Designing a minibinder against a bacterial TusA family sulfurtransferase

The target is a bacterial sulfurtransferase of the TusA family, and the binder is a 78-residue miniprotein. All structures and binding changes here are a computer model's predictions, and none has been measured.

Target sequence: MPPEVQDEWNAGDLGCGDLLLPLRGRMRQMSPGQVLLLTASDASAPQDIPAWCALTGHRLEGMSHPCYWIRRRAE

Starting binder: SSRYTVEAVERRELPDGTIIYVVTVRDEDGNTYNAYVDEDRDEVVRPANGGPLQYVRLKDDERVPDPELYEAVLEALR

Modelled complex:
């Protein structure tokens, strides 16, 4: 079952270089453990979103391009 | 001397009004990287040739993967 989502953001076709910083800001405003549904159409997203999650410590709960379910890390 | 030379700084305004700086840096081996930095000085770095994301550096996080690159980027934005 997909995780319960607390926020959604459609980043459209923004390149991942441009979208990852606003994504960080949005994730920072969420409570730990909450899930964001990110919609990102950029062709690099299948590579960059998982890498970003691994590097930042947020958990990628699921992905089906262009949709990415990202759980905010604990503090 | 620094391992990194700043080659370009570009200011971008995203559709939602967010301001991002794209700083192009070159290492001593000739590899180039784009550092994307916001107003809070959070940073995302990736190779300029379209390779995979190299690292993320967050100002308020204890993880600091490449402090010399970050210092060079911040100096370029002063």
């Amino acid at each position: 079952m997909p995780p319960e989502v607390q926020d959604e953001w459609n980043a459209g076709d923004l390149g991942c270089g441009d979208l990852l910083l606003p994504l960080r800001g949005r994730m920072r405003q969420m409570s730990p453990g909450q899930v964001l549904l990110l919609t990102a159409s950029d062709a690099s997203a299948p590579q960059d979103i998982p890498a970003w999650c691994a590097l930042t410590g947020h958990r990628l709960e699921g992905m089906s391009h262009p949709c990415y379910w990202i759980r905010r890390r604990a503090e | 001397s620094s391992r990194y030379t700043v080659e370009a700084v570009e200011r971008r305004e995203l559709p939602d009004g967010t301001i991002i700086y794209v700083v192009t840096v070159r290492d001593e081996d000739g590899n180039t990287y784009n550092a994307y930095v916001d107003e809070d000085r959070d940073e995302v770095v990736r190779p300029a040739n379209g390779g995979p994301l190299q690292y993320v550096r967050l100002k308020d996080d204890e993880r600091v993967p490449d402090p010399e690159l970050y210092e060079a980027v911040l100096e370029a934005l002063r």

The starting binder lays its strands across a mostly helical face of the target. Binder Leu14, Ile20, Tyr36, Asp38 and Val44 cover the target stretch from Gly17 to Pro22, while binder Leu53 and Val56 rest on a patch formed by target Leu20, Ala51, Trp52, Leu55 and Thr56. Binder Arg12 and Arg46 form salt bridges with target Asp18 and Asp48. Target Arg24 pairs with binder Asp60 and touches binder Asp42 and Leu58. Every mutation below is in the binder, and each mutant is built on and compared with the incumbent, the best design so far.

Tyr36Ser: good idea or bad idea for binding?

Result: Bad idea; predicted binding drops. The ring of binder Tyr36 lies against target Gly17, and with serine there the model cannot place the binder reliably. Glycine leaves the target's backbone exposed, a surface that a broad ring can cover and a short serine probably cannot reach.

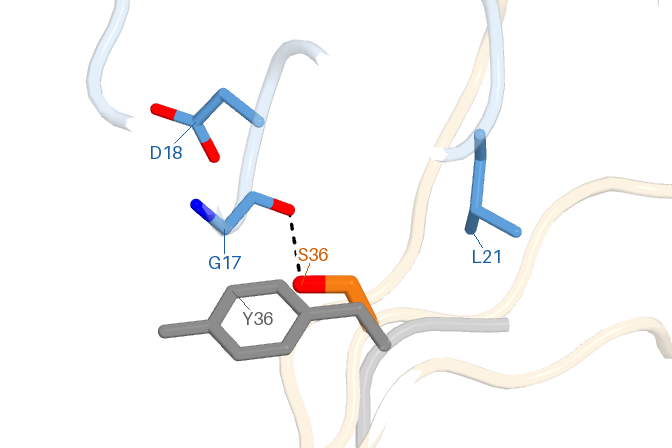
Tyr36Ser near target Gly17, Asp18 and Leu21, with the old side chain gray, the new one orange and target residues blue. The close-ups each come from a single predicted structure, whose polar contacts are dashed; the text goes by what most predictions agree on, which may be fewer bonds.

Does the Arg46Ala/Arg63Leu mutant show enhanced affinity over the incumbent?

Result: No, predicted affinity is diminished, and the pose becomes uncertain. Alanine cannot keep the salt bridge from binder Arg46 to target Asp48 and offers little in exchange. That is a plausible cause, since binder Arg63 has no stable contact in the incumbent, but the mutations are not tested separately.

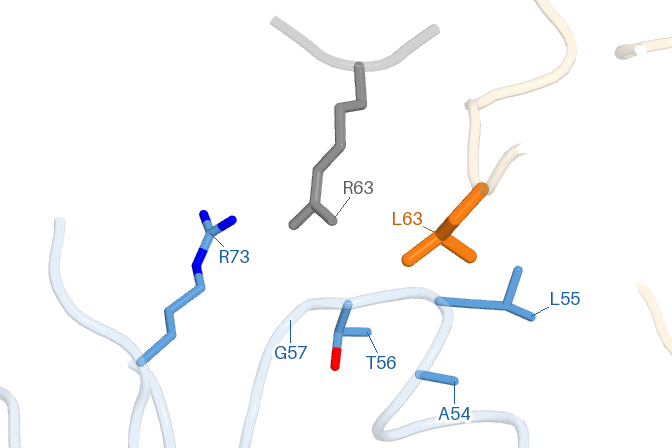
Arg63Leu, overlaid on the earlier pose, near target Leu55, Thr56 and Arg73.

What's the verdict on Leu14Phe/Arg46Phe/Leu58Asp?

Result: Unfavourable, with weaker predicted binding. Three contacts are altered at once: binder Leu14 on target Asp18 and Pro22, binder Arg46 with target Asp48, and binder Leu58 on target Arg24. No dependable pose emerges, so no single mutation can be blamed.

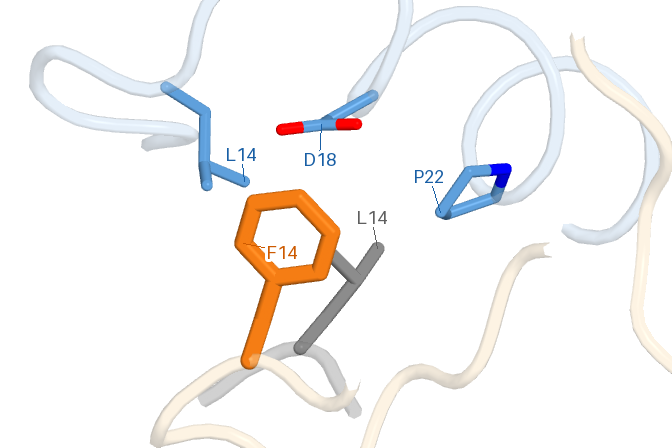
Leu14Phe, overlaid on the earlier pose, near target Leu14, Asp18 and Pro22.

Is Asp38Asn/Val44Gly/Tyr55His a good idea or a bad one?

Result: A bad one; modelled binding falls and the binder has no clear placement. In the incumbent, Asp38 touches target Leu21, Val44 covers target Leu20 and Leu21, and Tyr55 grazes target Leu55. Glycine removes a hydrophobic side chain and tends to loosen a strand, making Val44Gly a reasonable but unproven suspect.

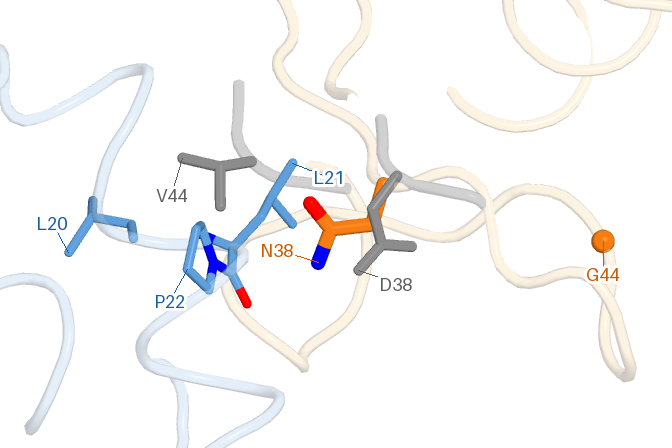
Val44Gly and Asp38Asn, overlaid on the earlier pose, near target Leu20, Leu21 and Pro22.

Does Val9Ile/Asp40Asn enhance affinity?

Result: No, predicted affinity is comparable, and the incumbent stays. Binder position 9 makes no lasting contact with either side chain, and position 40 only brushes target Arg28, charged or not. These conservative changes seem too peripheral to matter.

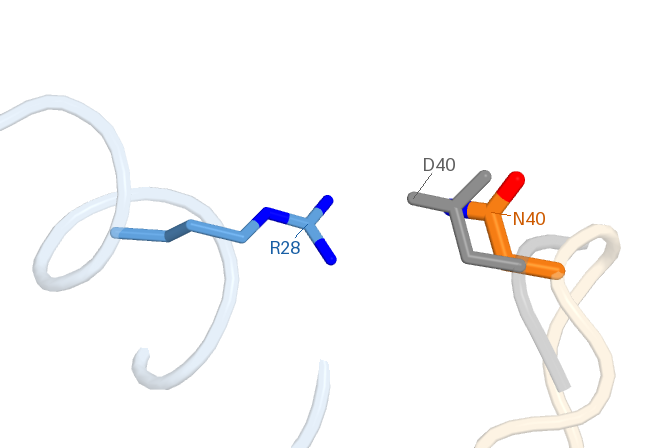
Asp40Asn beside target Arg28.

What's the verdict on Glu43Met/Arg46Phe/Gln54Arg?

Result: Favourable: predicted binding improves, and this mutant becomes the incumbent. Binder position 46 trades its salt bridge to target Asp48 for a ring against target Cys16 and Gly17. Met43, like the glutamate before it, hardly meets target Leu21, and position 54 stays out of contact.

Elsewhere, the backbone of binder Leu53 gains a hydrogen bond to target Asp48, binder Asp60 adds a salt bridge to target Arg28, and binder Pro15 leaves target Leu14. Burying the new ring may explain the gain, though Arg46Phe also appeared in a weaker mutant and is never tested alone.

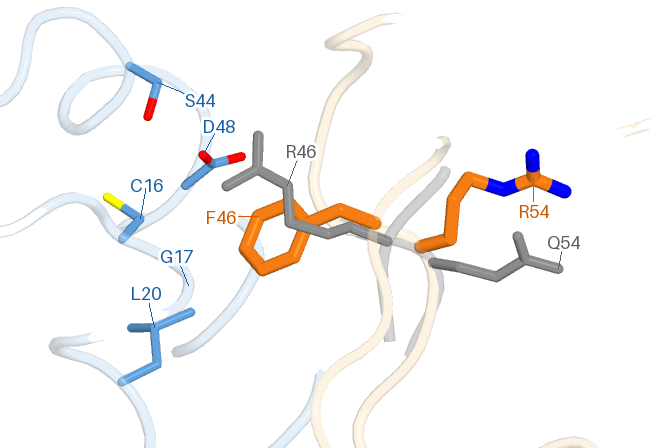
Arg46Phe and Gln54Arg, with target Cys16, Gly17, Leu20 and Asp48.

Gly50Trp/Asp61Asn: good idea or bad idea?

Result: Bad idea; computed binding drops. Binder Gly50 only skims target Gln47, whereas Trp50 and neighbouring Gly51 both hydrogen-bond to it through the backbone. However, binder Val44 loses target Leu21, and position 61 has no stable contact either way. The new bonds may come at the price of a strained loop or a shifted binder.

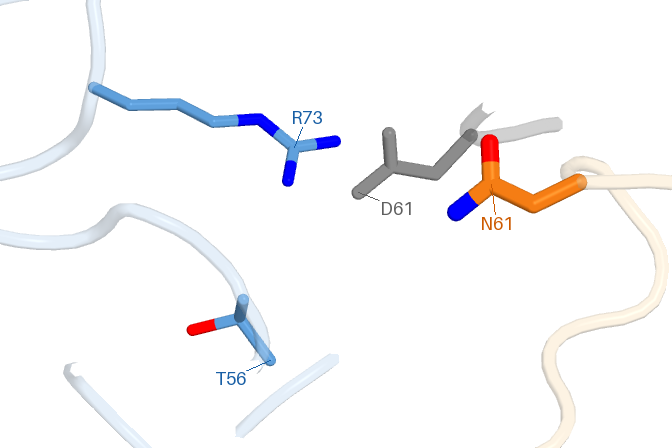
Asp61Asn near target Thr56 and Arg73.

Does the Leu58Asp/Asp60Trp mutant show enhanced affinity?

Result: Yes, predicted affinity is enhanced, and both mutations are carried forward. Binder Asp58 forms a salt bridge with target Arg24, which leucine merely touched. Binder Trp60 gives up the bridges to target Arg24 and Arg28 but spreads over both, along with target Met27, His58, Arg72 and Arg73. The pair may work because one residue takes over the charge pairing while the other adds surface.

Binder Tyr55 also gains a hydrogen bond to target Trp52 and contact with target Arg24, and binder Phe46 reaches target Leu20. Binder Leu53 loses its bond to target Asp48, and binder Val56 parts from target Leu55.

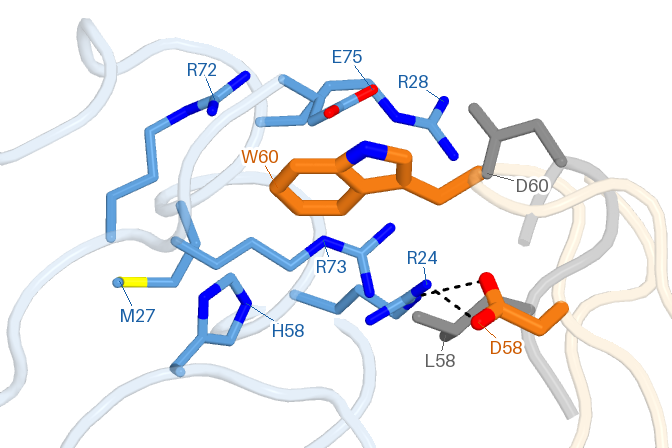
Asp60Trp and Leu58Asp among target Arg24, Met27, Arg28, His58, Arg72 and Arg73.

What's the verdict on Leu53Met/Asp61Leu?

Result: Unfavourable, with weaker modelled binding. Binder Met53 keeps target Leu20 and Leu55 and picks up Trp52, but loses Asp48 and Ala51. Binder Asp61, which bridges to target Arg24 and Arg73 in this incumbent, becomes a leucine that only rests on target Thr56 and Arg73. Binder Tyr55 also loses contacts. Removing an acid from such basic surroundings is a likely cost.

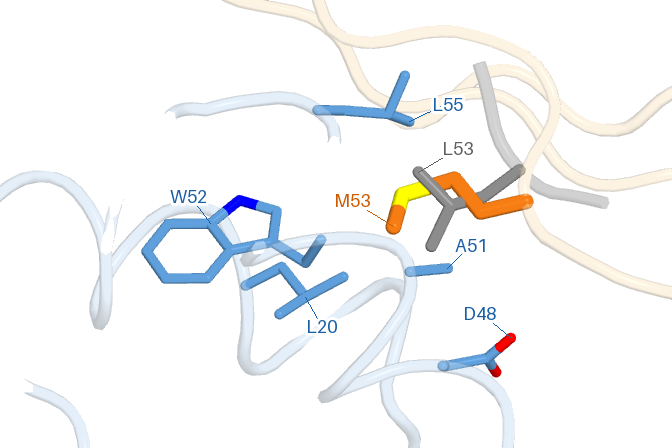
Leu53Met with target Leu20, Asp48, Ala51, Trp52 and Leu55.

Is Pro15Ile/Tyr55Leu/Asp61Glu a good idea or a bad one?

Result: A bad one; predicted binding drops sharply. Binder Tyr55 hydrogen-bonds to target Arg24 and Trp52 and lies against Thr56, while leucine, with neither ring nor hydroxyl, holds none of them. Binder Glu61 keeps the bridge to target Arg73 but not Arg24, and Ile15 loses proline's faint touch on target Leu14. Any of these losses could contribute.

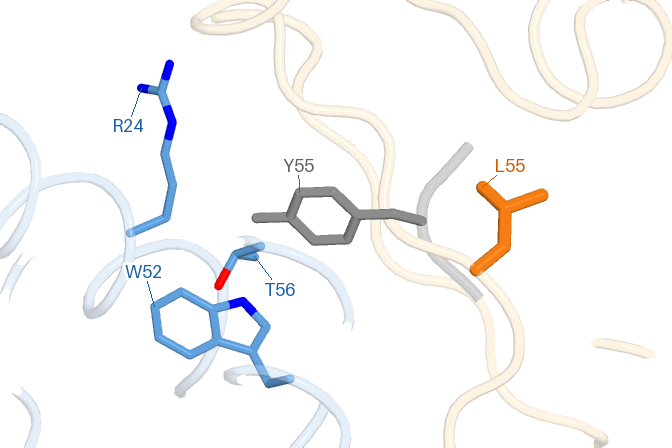
Tyr55Leu with target Arg24, Trp52 and Thr56.

Does Asp38Tyr/Met43Pro enhance affinity over the incumbent?

Result: No, predicted affinity is greatly diminished, with no trustworthy pose. Binder Asp38 sits against target Leu21, and Met43 just grazes it. Tyrosine may be too bulky for that space, and proline, lacking a backbone amide hydrogen, may disrupt the strand.

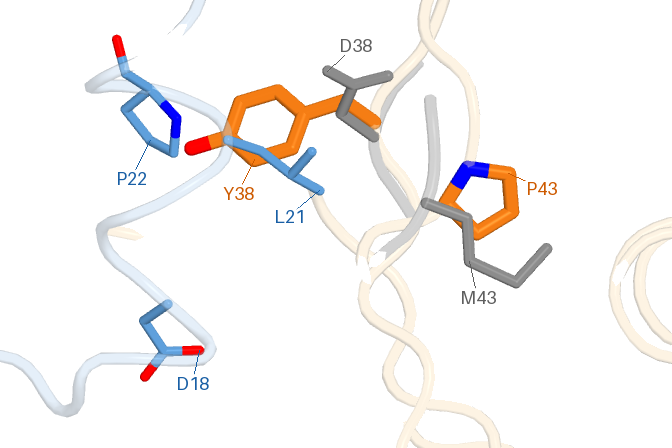
Asp38Tyr and Met43Pro, overlaid on the earlier pose, near target Asp18, Leu21 and Pro22.

What's the verdict on Arg57Phe?

Result: Favourable: computed binding improves, giving a new incumbent. Neither side chain has a stable contact with the target, so the effect is presumably indirect. Binder Asp42, Val44 and Phe46 gain contacts with target Arg24, Leu20 and Asp48 respectively, while binder Tyr55 lets go of target Arg24, Trp52 and Thr56. Much the same shift accompanied the weaker Leu53Met/Asp61Leu, so contacts alone do not explain the gain.

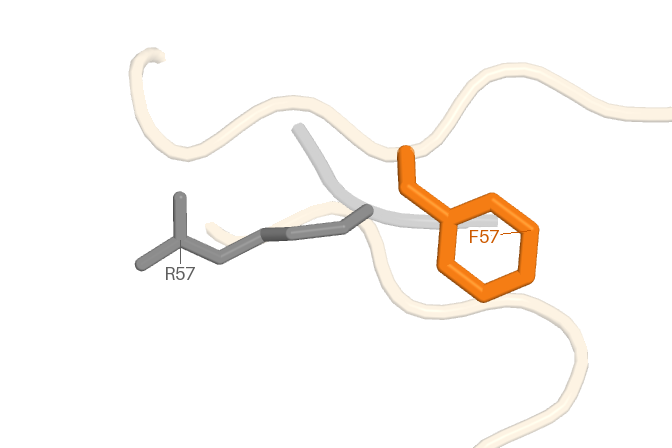
Arg57Phe, with no target residue near enough to draw.

Glu71Ala: good idea or bad idea?

Result: Neither, really. Predicted binding holds steady, and the mutation is not kept. Position 71 lies in the binder's helix and engages the target with neither side chain.

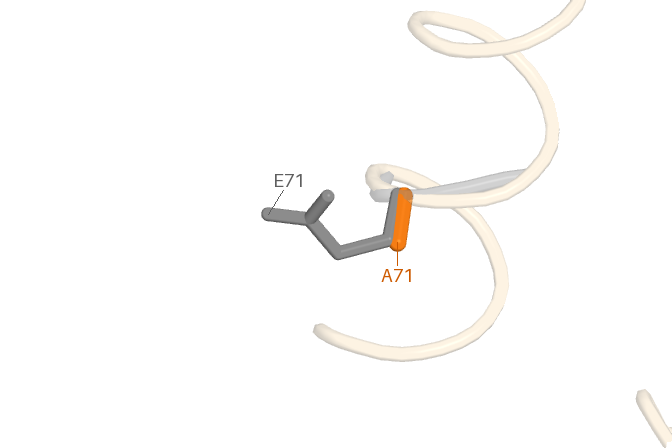
Glu71Ala, with no target residue within drawing range.

Does the Phe46Ile/Val56Phe/Arg63Glu mutant show enhanced affinity?

Result: No, modelled affinity is much diminished. Binder Ile46 scarcely reaches target Cys16 and Gly17 and loses Asp48. Binder Phe56 keeps target Thr56 but leaves Leu55 for Leu21, Arg24 and Trp52, while binder Leu53 comes off target Leu20. Binder Glu63 loses arginine's hydrogen bond to the backbone of target Leu55 and its contact with Thr56. Removing the like charge near target Arg73 evidently does not make up for the combined disruption.

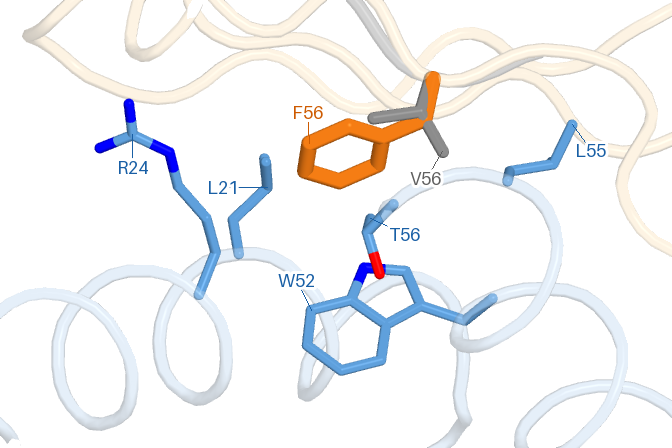
Val56Phe among target Leu21, Arg24, Trp52, Leu55 and Thr56.

What's the verdict on Leu14Phe/Trp60Glu?

Result: Favourable: predicted binding improves, and this mutant takes over as incumbent. Binder Phe14 keeps the contact with target Asp18 and extends to target Leu14. Binder Glu60 exchanges tryptophan's broad footprint for a salt bridge to target Arg24, and binder Ile20 shifts from target Leu21 to Asp18. Either the added packing or the charge pairing could be responsible.

The incumbent now holds Leu14Phe, Arg46Phe and Leu58Asp, which together weakened predicted binding in the starting design. Their effect apparently depends on the surrounding sequence.

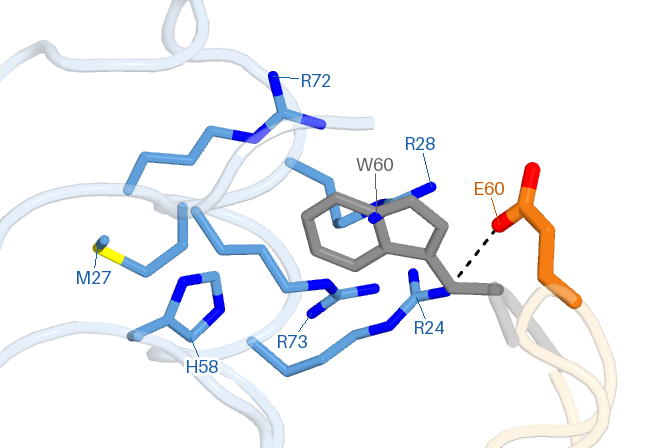
Trp60Glu near target Arg24, Met27, Arg28, His58, Arg72 and Arg73.

Is Phe46Tyr/Tyr55Val a good idea or a bad one?

Result: A bad one; expected binding falls steeply. Binder Tyr46 keeps target Cys16, Gly17 and Asp48 and even adds a hydrogen bond to Asp48. Binder Val55 loses only a slight touch on target Leu55, and binder Ile20 moves back from target Asp18 to Leu21. These changes hardly account for so large a drop. Burying a hydroxyl may be costly, or Tyr55 may support the binder's own shape.

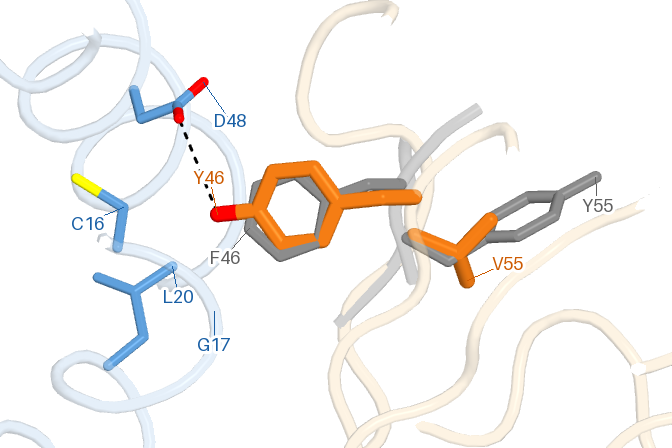
Phe46Tyr and Tyr55Val, with target Cys16, Gly17, Leu20 and Asp48.

Does Phe14Tyr/Asp58Pro/Glu60Leu enhance affinity?

Result: No, predicted affinity is far lower. Binder Tyr14 gains a hydrogen bond to target Asp18 but loses target Leu14. Both mutated acids lose their salt bridges to target Arg24, leaving a backbone hydrogen bond from Pro58 and no stable contact from Leu60. Binder Arg63 also loses its bond to target Leu55. The missing charge pairs seem the likeliest cause, despite a new one between binder Asp42 and target Arg28.

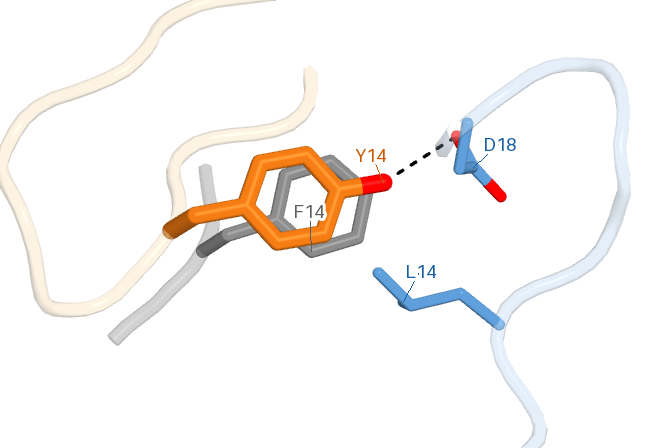
Phe14Tyr beside target Leu14 and Asp18.

What's the verdict on Val37Tyr/Asp42Trp?

Result: Strongly unfavourable, with much weaker predicted binding. Binder position 37 hardly meets target Leu21 before or after. Binder Trp42 lies against target Leu21 and Arg24 but gives up aspartate's salt bridge to Arg24, and binder Glu60 loses its bridge too. This again suggests that Arg24 needs acidic partners, although Tyr37 could also disturb the fold.

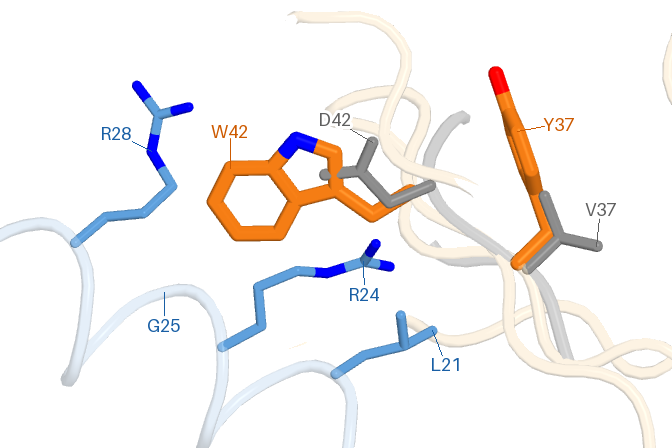
Asp42Trp and Val37Tyr near target Leu21, Arg24, Gly25 and Arg28.

The best design overall is the one reached with Leu14Phe/Trp60Glu. Relative to the start it carries Leu14Phe/Glu43Met/Arg46Phe/Gln54Arg/Arg57Phe/Leu58Asp/Asp60Glu, and it is predicted to bind far better, with a confidently modelled interface.

Final binder: SSRYTVEAVERREFPDGTIIYVVTVRDEDGNTYNAYVDEDRDMVVFPANGGPLRYVFDKEDERVPDPELYEAVLEALR

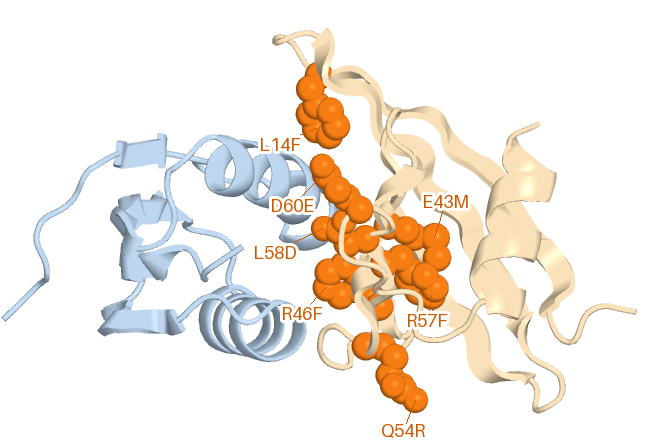
The final complex, with the target pale blue, the binder pale orange and side chains that differ from the start as orange spheres.

So what does this target want from a binder? The predictions favour aromatic cover over target Leu14 to Asp18, supplied by binder Phe14, Tyr36 and Phe46, with binder Arg12 pairing with target Asp18. They favour medium-sized aliphatic residues, binder Val44, Leu53 and Val56, on the patch around target Leu20, Leu21, Trp52 and Leu55. The target's arginines are best met by acids: binder Asp42, Asp58 and Glu60 at Arg24, and binder Asp61 at Arg28 and Arg73. Binder Arg63 bonds to the backbone of target Leu55 and Thr56. Phe57 is favoured and Tyr55 appears worth keeping, though neither is a main contact in the final design.

The predictions argue against shrinking binder Tyr36, putting glycine or proline into the contacting strands, crowding positions 38, 42 or 56 with large rings, and removing acids near target Arg24 without a replacement. An extra hydrogen bond is no guarantee of better predicted binding. Since most mutations were tried in groups, these preferences are firmest for the two tested alone, Tyr36 and Phe57.